# Reading a nanobody interface on a DUF86 protein

The target is a DUF86 domain-containing protein from bacteria of the candidate phyla. The site is a mostly helical surface with adjoining loop residues, and the binder is a nanobody of 117 residues.

Target sequence: MTSIDIIENKRSAIEKYLKILKTYKKYSQKIIKQNVTLKGAVERYLYLVIQSAIDLAEAVISFKNLRKPTEYRETFEILFEEHLIPNSLKEKLIKMTGFRNVVAHDYTKLDFAVVYNVLKNRLVDIQQFSVAIKKQFKL

Starting nanobody: EVQLVESGGGLVQPGGSLTLSCAASGFTFSSSIMAWYRQAPGKKRELVAYILPDDLDFYMKSVKGRFTISRDNAKNSVYLQMNSLRAEDTAVYYCAAVILRHGKQYWGQGTLVTVSS

The predicted pose of the binder on its target:
């Protein structure tokens, strides 16, 4: 059984990566795209924050002894089934697992406009997940 | 003034090892992304490795497992440990810094690494 401390540690990792990513939101798409090192950093931190969200979902599933997921997207489906997150947030987080898989496996063919949109507009979905779990476990 | 000074290049035999160093000044080193690039004769300059302020690193596929980037914030220095060197690693190696406050990338003058018997 996963302790509550493990859940808070996973949530804390999300908050760390969100804080880092906030510093990159200041740059235009052109600036980031044109600098391969900066682009790599953004893509890596986006991967890490999404992976940390999956890790948090898995920690909650373990803590509550829920059914085991067979793939990353199922972690958020299980949380929805258990009334821990709303359907709209589940759907947004599932899309983020798809993004994370593309970033992990196909860097050279990734449309950077998609990466930049996640940086600028979709981090709030991960923040909402962190807040939802914080509330559920009174952290 | 931002300055990056590379050292440690030279002639080394295939299978050998070499450590490159880059001394940095003129900016807040601990908050910068540091990188090594290389340019082989007749080729475009390419990223070799970078290291983030929190010590997370990245390597191009052809050097992963052979090269290690590291940083020493106390000495304002970044290093590239190159092991199991191959002829295709022959290039001028450049230290680079991405200074987040400036949003710019700065370059050193380069140091030549020749891998040859």
């Amino acid at each position: 059984m996963t302790s509550i401390d493990i859940i808070e540690n996973k949530r804390s990792a999300i908050e760390k990566y969100l804080k880092i990513l906030k510093t990159y939101k200041k740059y235009s798409q052109k600036i980031i795209k044109q600098n391969v090192t900066l682009k790599g950093a953004v893509e890596r931190y986006l991967y890490l924050v999404i992976q940390s969200a999956i890790d948090l979902a898995e920690a909650v599933i373990s803590f509550k002894n829920l059914r085991k997921p067979t793939e990353y997207r199922e972690t958020f489906e299980i949380l929805f089934e258990e009334h821990l997150i709303p359907n709209s947030l589940k759907e947004k987080l599932i899309k983020m697992t798809g993004f994370r898989n593309v970033v992990a496996h196909d860097y050279t063919k990734l449309d950077f406009a998609v990466v930049y949109n996640v940086l600028k507009n979709r981090l709030v979905d991960i923040q909402q997940f962190s807040v939802a779990i914080k509330k559920q476990f009174k952290l | 003034e931002v300055q990056l000074v590379e050292s440690g290049g030279g002639l080394v035999q295939p299978g050998g090892s070499l450590t490159l160093s880059c001394a940095a000044s003129g900016f807040t080193f601990s908050s910068s992304i540091m990188a090594w690039y290389r340019q082989a004769p007749g080729k475009k300059r390419e990223l070799v490795a970078y290291i983030l302020p929190d010590d997370l690193d990245f390597y191009m596929k052809s050097v992963k497992g052979r090269f290690t980037i590291s940083r020493d914030n106390a000495k304002n220095s970044v290093y590239l440990q190159m092991n199991s060197l191959r002829a295709e690693d022959t290039a001028v190696y450049y230290c680079a810094a991405v200074i987040l406050r400036h949003g710019k990338q700065y370059w050193g003058q380069g140091t030549l690494v020749t891998v040859s018997s």

Every structure and binding effect here comes from computation, and none has been measured in an experiment. Residues are numbered sequentially along each chain, not by an antibody scheme. Each step makes one swap in the working design, the best variant so far.

## Around target Asn35 and Thr37

Q: Binder Tyr50, in the CDR2 loop, rests against target Thr37 and Gly40 and hydrogen-bonds to the Gly40 backbone. What happens on swapping Tyr50 to Ser?

A: Computed binding goes down sharply, and Tyr50 stays. The variant has no reliable pose to inspect, but serine is probably too short to cover the surface that a glycine leaves open on a helix.

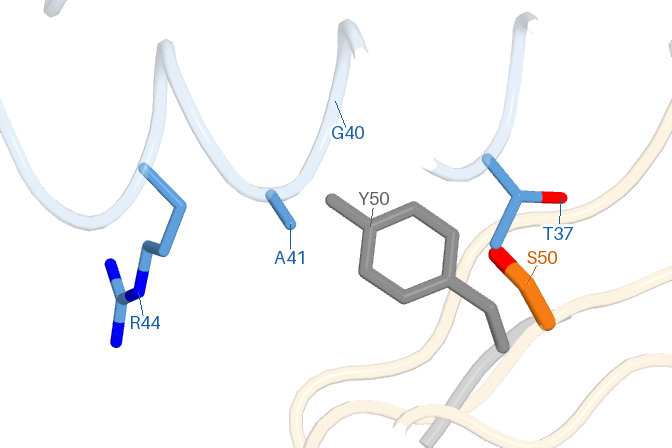
Tyr50 to Ser, with the old side chain in gray, the new one in orange, and target Thr37, Gly40, Ala41 and Arg44 in blue. Throughout, dashed lines are the polar contacts of just the one model drawn; some don't hold up in repeat predictions, and the text doesn't count them.

Q: In CDR3, binder Gln105 lies against target Asn35 and hydrogen-bonds to it. How does Gln105 to Ser fare?

A: Predicted affinity is about the same, so the working design keeps Gln105. Serine gives up the packing but holds the hydrogen bond, which suggests that the packing contributes little.

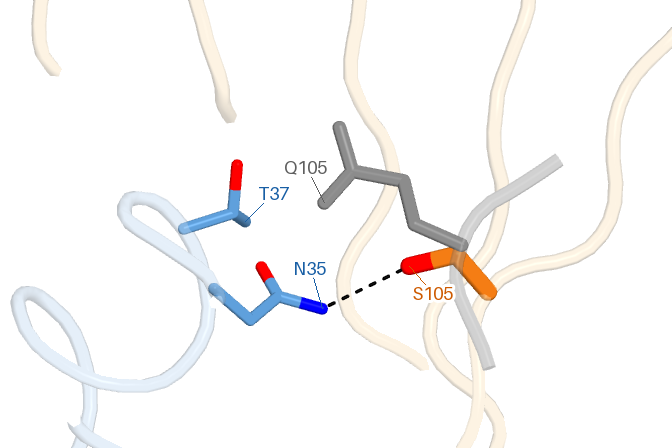
Gln105 to Ser, beside target Asn35 and Thr37.

Q: Binder Val98, also in CDR3, presses on target Thr37. What does Val98 to Gly do?

A: It is predicted to diminish binding greatly and is dropped. The complex cannot be modelled with confidence. Removing the side chain may leave a gap over Thr37 and make the loop more mobile.

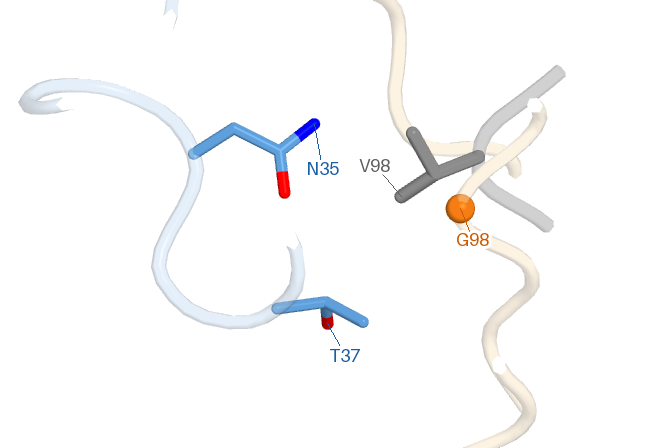
Val98 to Gly, near target Asn35 and Thr37.

Q: Binder Ile33 meets target Thr37 from CDR1. What follows from Ile33 to Pro?

A: Computed binding goes up, and Pro33 enters the working design. Proline only grazes target Tyr24, Thr37 and Ala41, but binder Ala35 now meets Thr37 and binder Leu100 settles against target Tyr27. The benefit may come from this adjusted fit nearby.

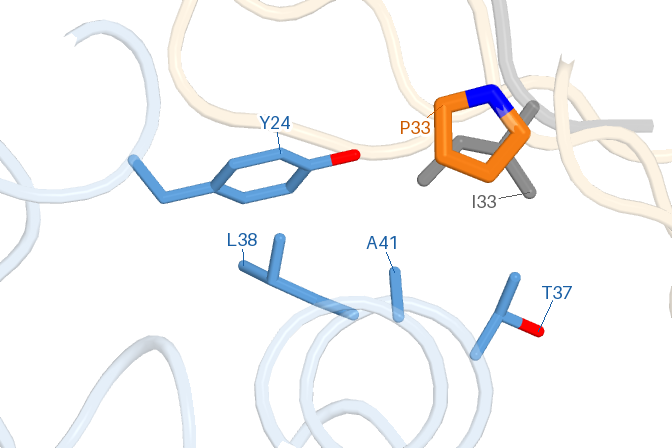
Ile33 to Pro, with target Tyr24, Thr37, Leu38 and Ala41.

## CDR2 near target Tyr45

Q: In the working design, binder Asp54 only brushes target Tyr17 and Tyr45. What is the effect of Asp54 to Trp?

A: Predicted affinity decreases steeply, so Asp54 remains. No dependable pose emerges. A light contact need not mean spare room, and the bulky indole ring may not fit where a small acid does.

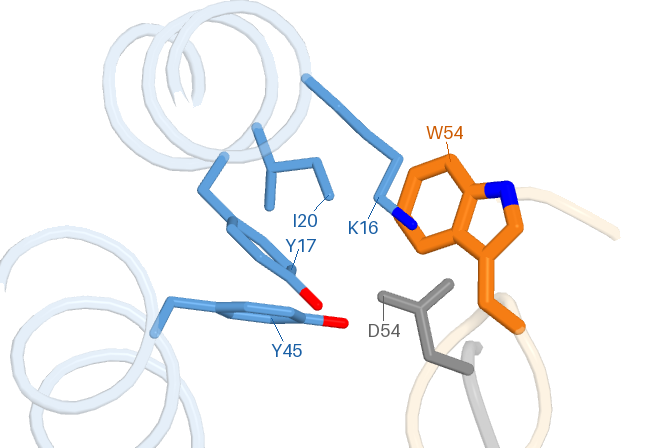
Asp54 to Trp, with target Lys16, Tyr17, Ile20 and Tyr45.

Q: Next door, binder Pro53 makes faint contact with target Tyr45. How does Pro53 to Arg compare?

A: The variant is predicted to bind better, and Arg53 is carried forward. Arginine lies against target Ile20, although binder Ala35 and Tyr37 lose their contacts with target Thr37. Its length probably opens up a surface that proline cannot reach.

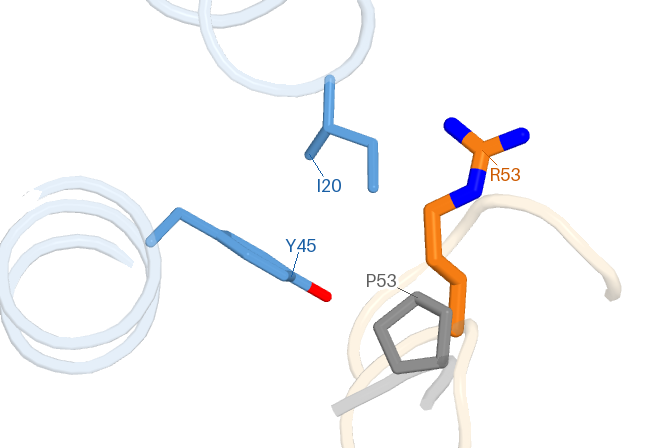
Pro53 to Arg, with target Ile20 and Tyr45.

## CDR3 and the target loop at Tyr27

Q: Binder His102 has no lasting contact with the target. What comes of His102 to Asn?

A: Predicted affinity increases, and Asn102 joins the working design. It just skims target Tyr27. Elsewhere, binder Tyr37 regains its hydrogen bond to target Thr37, while binder Leu100 and Gln105 gain packing against target Thr23 and Asn35, respectively. The effect seems indirect, perhaps through the shape of CDR3.

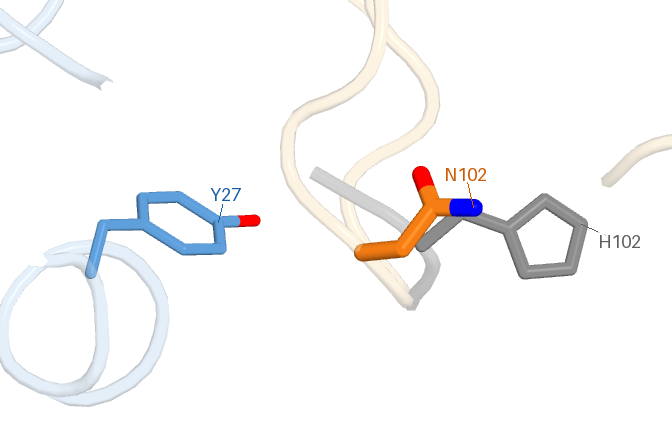
His102 to Asn, beside target Tyr27.

Q: Binder Leu100 sits against target Thr23 and Tyr24 and makes a backbone hydrogen bond to Tyr27. What happens with Leu100 to Phe?

A: The variant is inferior by the score, and leucine stays. Phenylalanine keeps those contacts, adds packing against target Lys26 and Tyr27, and gains a backbone bond to Lys26. Binder Pro33 and Leu56 also gain contacts, but binder Tyr37, Leu52 and Arg53 lose theirs with target Thr37, Arg44 and Ile20, respectively. Accommodating the ring may shift the rest of the nanobody.

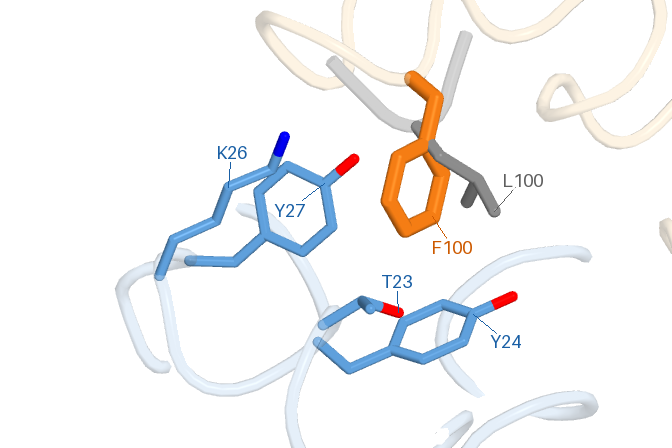
Leu100 to Phe, with target Thr23, Tyr24, Lys26 and Tyr27.

## Across the CDR2 and CDR3 contacts

Q: Binder Tyr50 still covers target Thr37 and Gly40. What does Tyr50 to Lys bring?

A: This design is predicted to bind far worse and is set aside, with no trustworthy pose. Lysine is long but flexible and charged. Taken with the serine result, this suggests that the position needs a broad, flat ring.

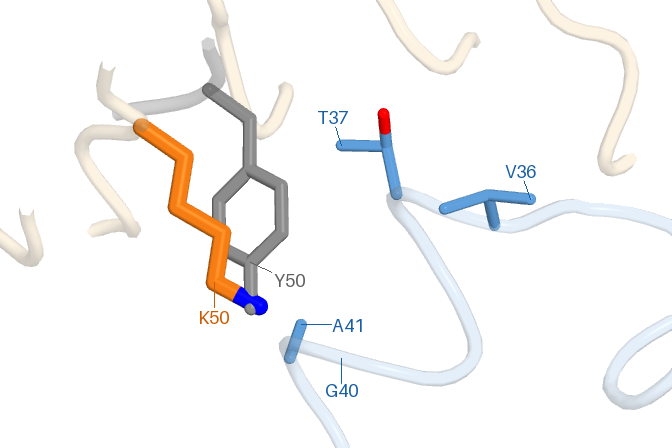
Tyr50 to Lys, with target Val36, Thr37, Gly40 and Ala41.

Q: Binder Phe58, in CDR2, does not consistently touch the target. How does Phe58 to Tyr turn out?

A: Computed binding is essentially unchanged, and Phe58 is retained. Tyrosine finds no stable contact either, so its hydroxyl presumably has little to do. Binder Leu100 gains a backbone hydrogen bond to target Lys26, without evident benefit.

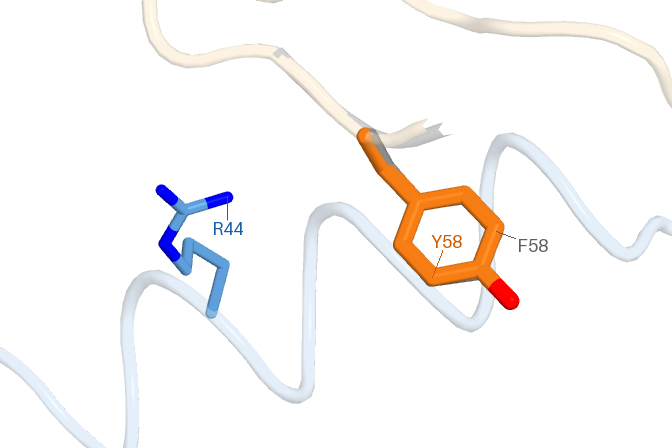
Phe58 to Tyr, shown with target Arg44.

Q: Binder Leu100 continues to rest on target Thr23 and Tyr24, with its backbone bond to Tyr27. What about Leu100 to Trp?

A: Computed binding goes down a long way, and the swap is discarded. Tryptophan lies against Thr23 and Lys26, with backbone bonds to Lys26 and Tyr27, but leaves Tyr24. Binder Tyr37 loses target Val36 and Thr37, and binder Gln105 stops packing against target Asn35. Both aromatic replacements seem too bulky to preserve the wider fit.

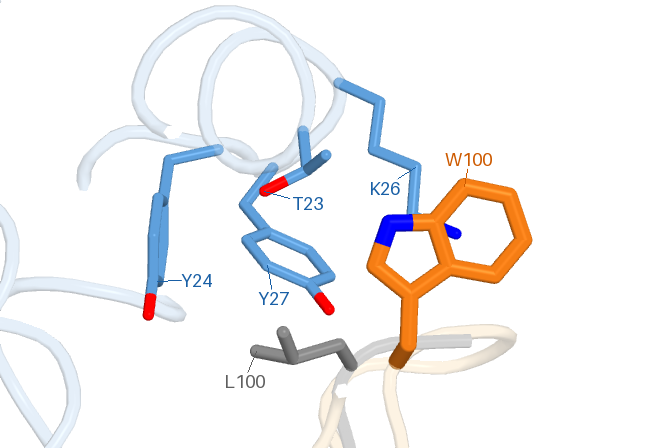
Leu100 to Trp, with target Thr23, Tyr24, Lys26 and Tyr27.

Q: Binder Leu56, in CDR2, leans on target Arg44. What is the result of Leu56 to Phe?

A: Predicted affinity decreases, so Leu56 stays. The ring still meets Arg44, but binder Asp57 loses its backbone hydrogen bond to that residue, and binder Tyr37 loses target Val36 and Thr37. The extra bulk probably displaces neighbors, and a new contact between binder Pro33 and Thr37 does not appear to compensate.

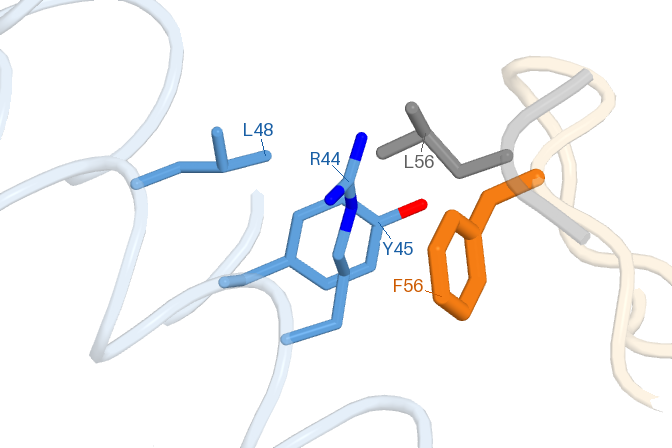
Leu56 to Phe, with target Arg44, Tyr45 and Leu48.

## CDR1 and CDR2 around target Tyr24

Q: Binder Pro33 lightly touches target Tyr24, Thr37 and Ala41. What happens with Pro33 to Ile, a return to the starting residue?

A: The swap is predicted to boost binding, and the working design takes Ile33. Isoleucine nestles against target Thr37, Leu38 and Ala41. Binder Arg53 gains hydrogen bonds to target Thr23 and Tyr24, and binder Leu47 reaches Thr37, though binder Tyr37 and Tyr50 give up contacts. Proline was preferred before Arg53 and Asn102 arrived, so the choice here apparently depends on the surrounding sequence.

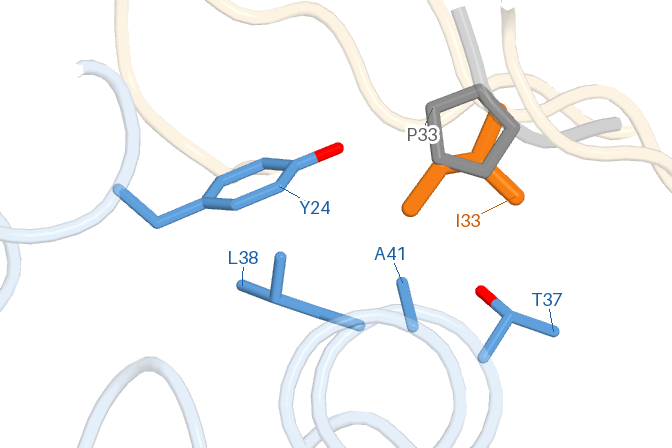
Pro33 to Ile, with target Tyr24, Thr37, Leu38 and Ala41.

Q: Binder Arg53 now lies along target Ile20 and hydrogen-bonds to Thr23 and Tyr24. How does Arg53 to Met fare?

A: It is far inferior by the score and is not kept. Methionine preserves the Ile20 contact but forms neither hydrogen bond. Contacts gained around target Thr37 and Gly40 seem unable to make up for the missing polar tip.

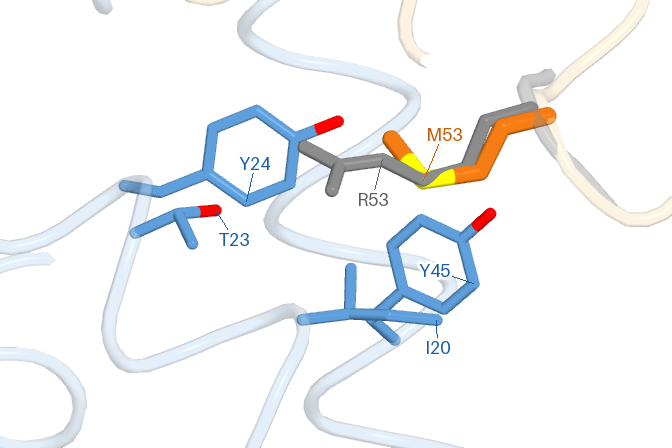
Arg53 to Met, with target Ile20, Thr23, Tyr24 and Tyr45.

Q: Arg53 to Lys replaces the same binder residue, the partner of target Ile20, Thr23 and Tyr24, with another positive side chain. What follows?

A: Predicted affinity decreases greatly, and arginine remains. Lysine loses all of those contacts and merely grazes target Tyr45, while binder Leu100 comes off Thr23. Positive charge alone appears insufficient.

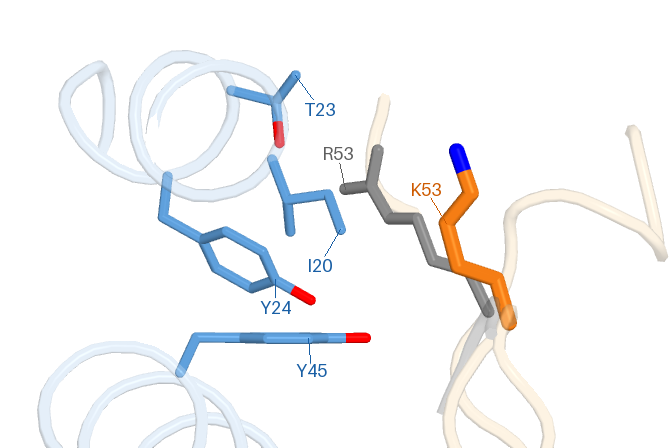
Arg53 to Lys, with target Ile20, Thr23, Tyr24 and Tyr45.

Q: Arg53 to Tyr puts a ring and a hydroxyl where the binder's arginine engages target Ile20, Thr23 and Tyr24. What does that do?

A: The variant is predicted to bind much worse, so Arg53 stays. Tyrosine touches Ile20 but makes neither hydrogen bond. Methionine, lysine and tyrosine all lack these bonds, which points to the reach and multiple donors of arginine's guanidinium group.

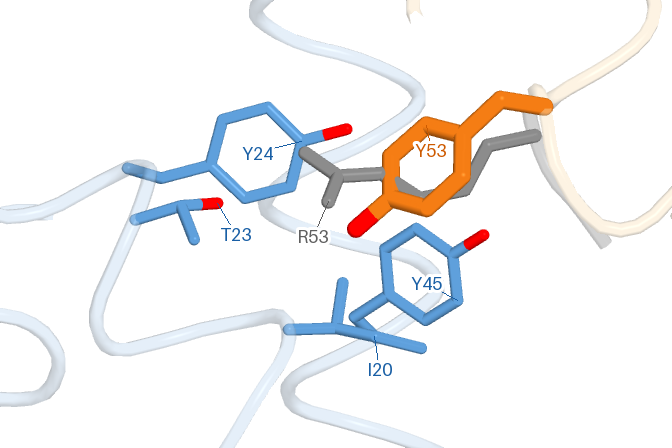
Arg53 to Tyr, with target Ile20, Thr23, Tyr24 and Tyr45.

## The whole interface

The best design overall is the one obtained by restoring Ile33. It differs from the start by Pro53 to Arg and His102 to Asn, and it is predicted to bind far better, with a confidently modelled interface.

Final nanobody: EVQLVESGGGLVQPGGSLTLSCAASGFTFSSSIMAWYRQAPGKKRELVAYILRDDLDFYMKSVKGRFTISRDNAKNSVYLQMNSLRAEDTAVYYCAAVILRNGKQYWGQGTLVTVSS

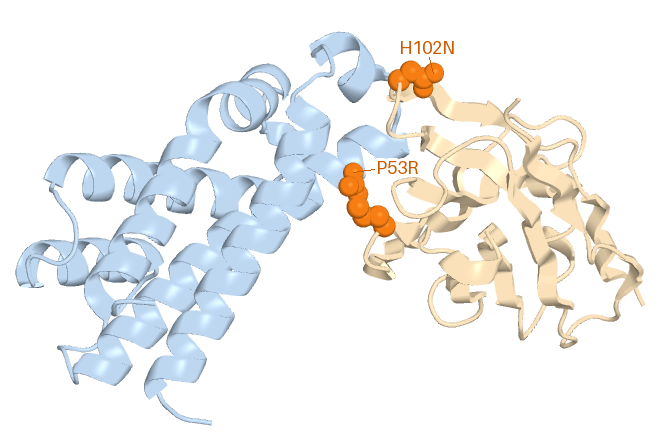
The final complex, with the target in pale blue, the binder in pale orange, and the changed side chains, Arg53 and Asn102, as orange spheres.

The predictions favor a binder that covers the target helix from Val36 to Tyr45 with largely nonpolar side chains, here Ile33, Leu47, Tyr50 and Leu52. Alongside, they favor arginine at binder position 53, lying on target Ile20 and bonding to Thr23 and Tyr24. Leucine suits binder position 100, where it meets Thr23 and Tyr24 and makes backbone bonds to target Lys26 and Tyr27.

Polar residues complete the modelled interface: binder Asp54 bonds to target Tyr45, and glutamine or serine at binder position 105 bonds to target Asn35. Asparagine is preferred over histidine at binder position 102, while position 58 accepts phenylalanine or tyrosine.

On the binder, the predictions argue against removing the ring of Tyr50 or the side chain of Val98, replacing Arg53, or putting large aromatics at positions 54, 56 and 100. They favor side chains that preserve the fit of the whole interface over those that only add local contacts.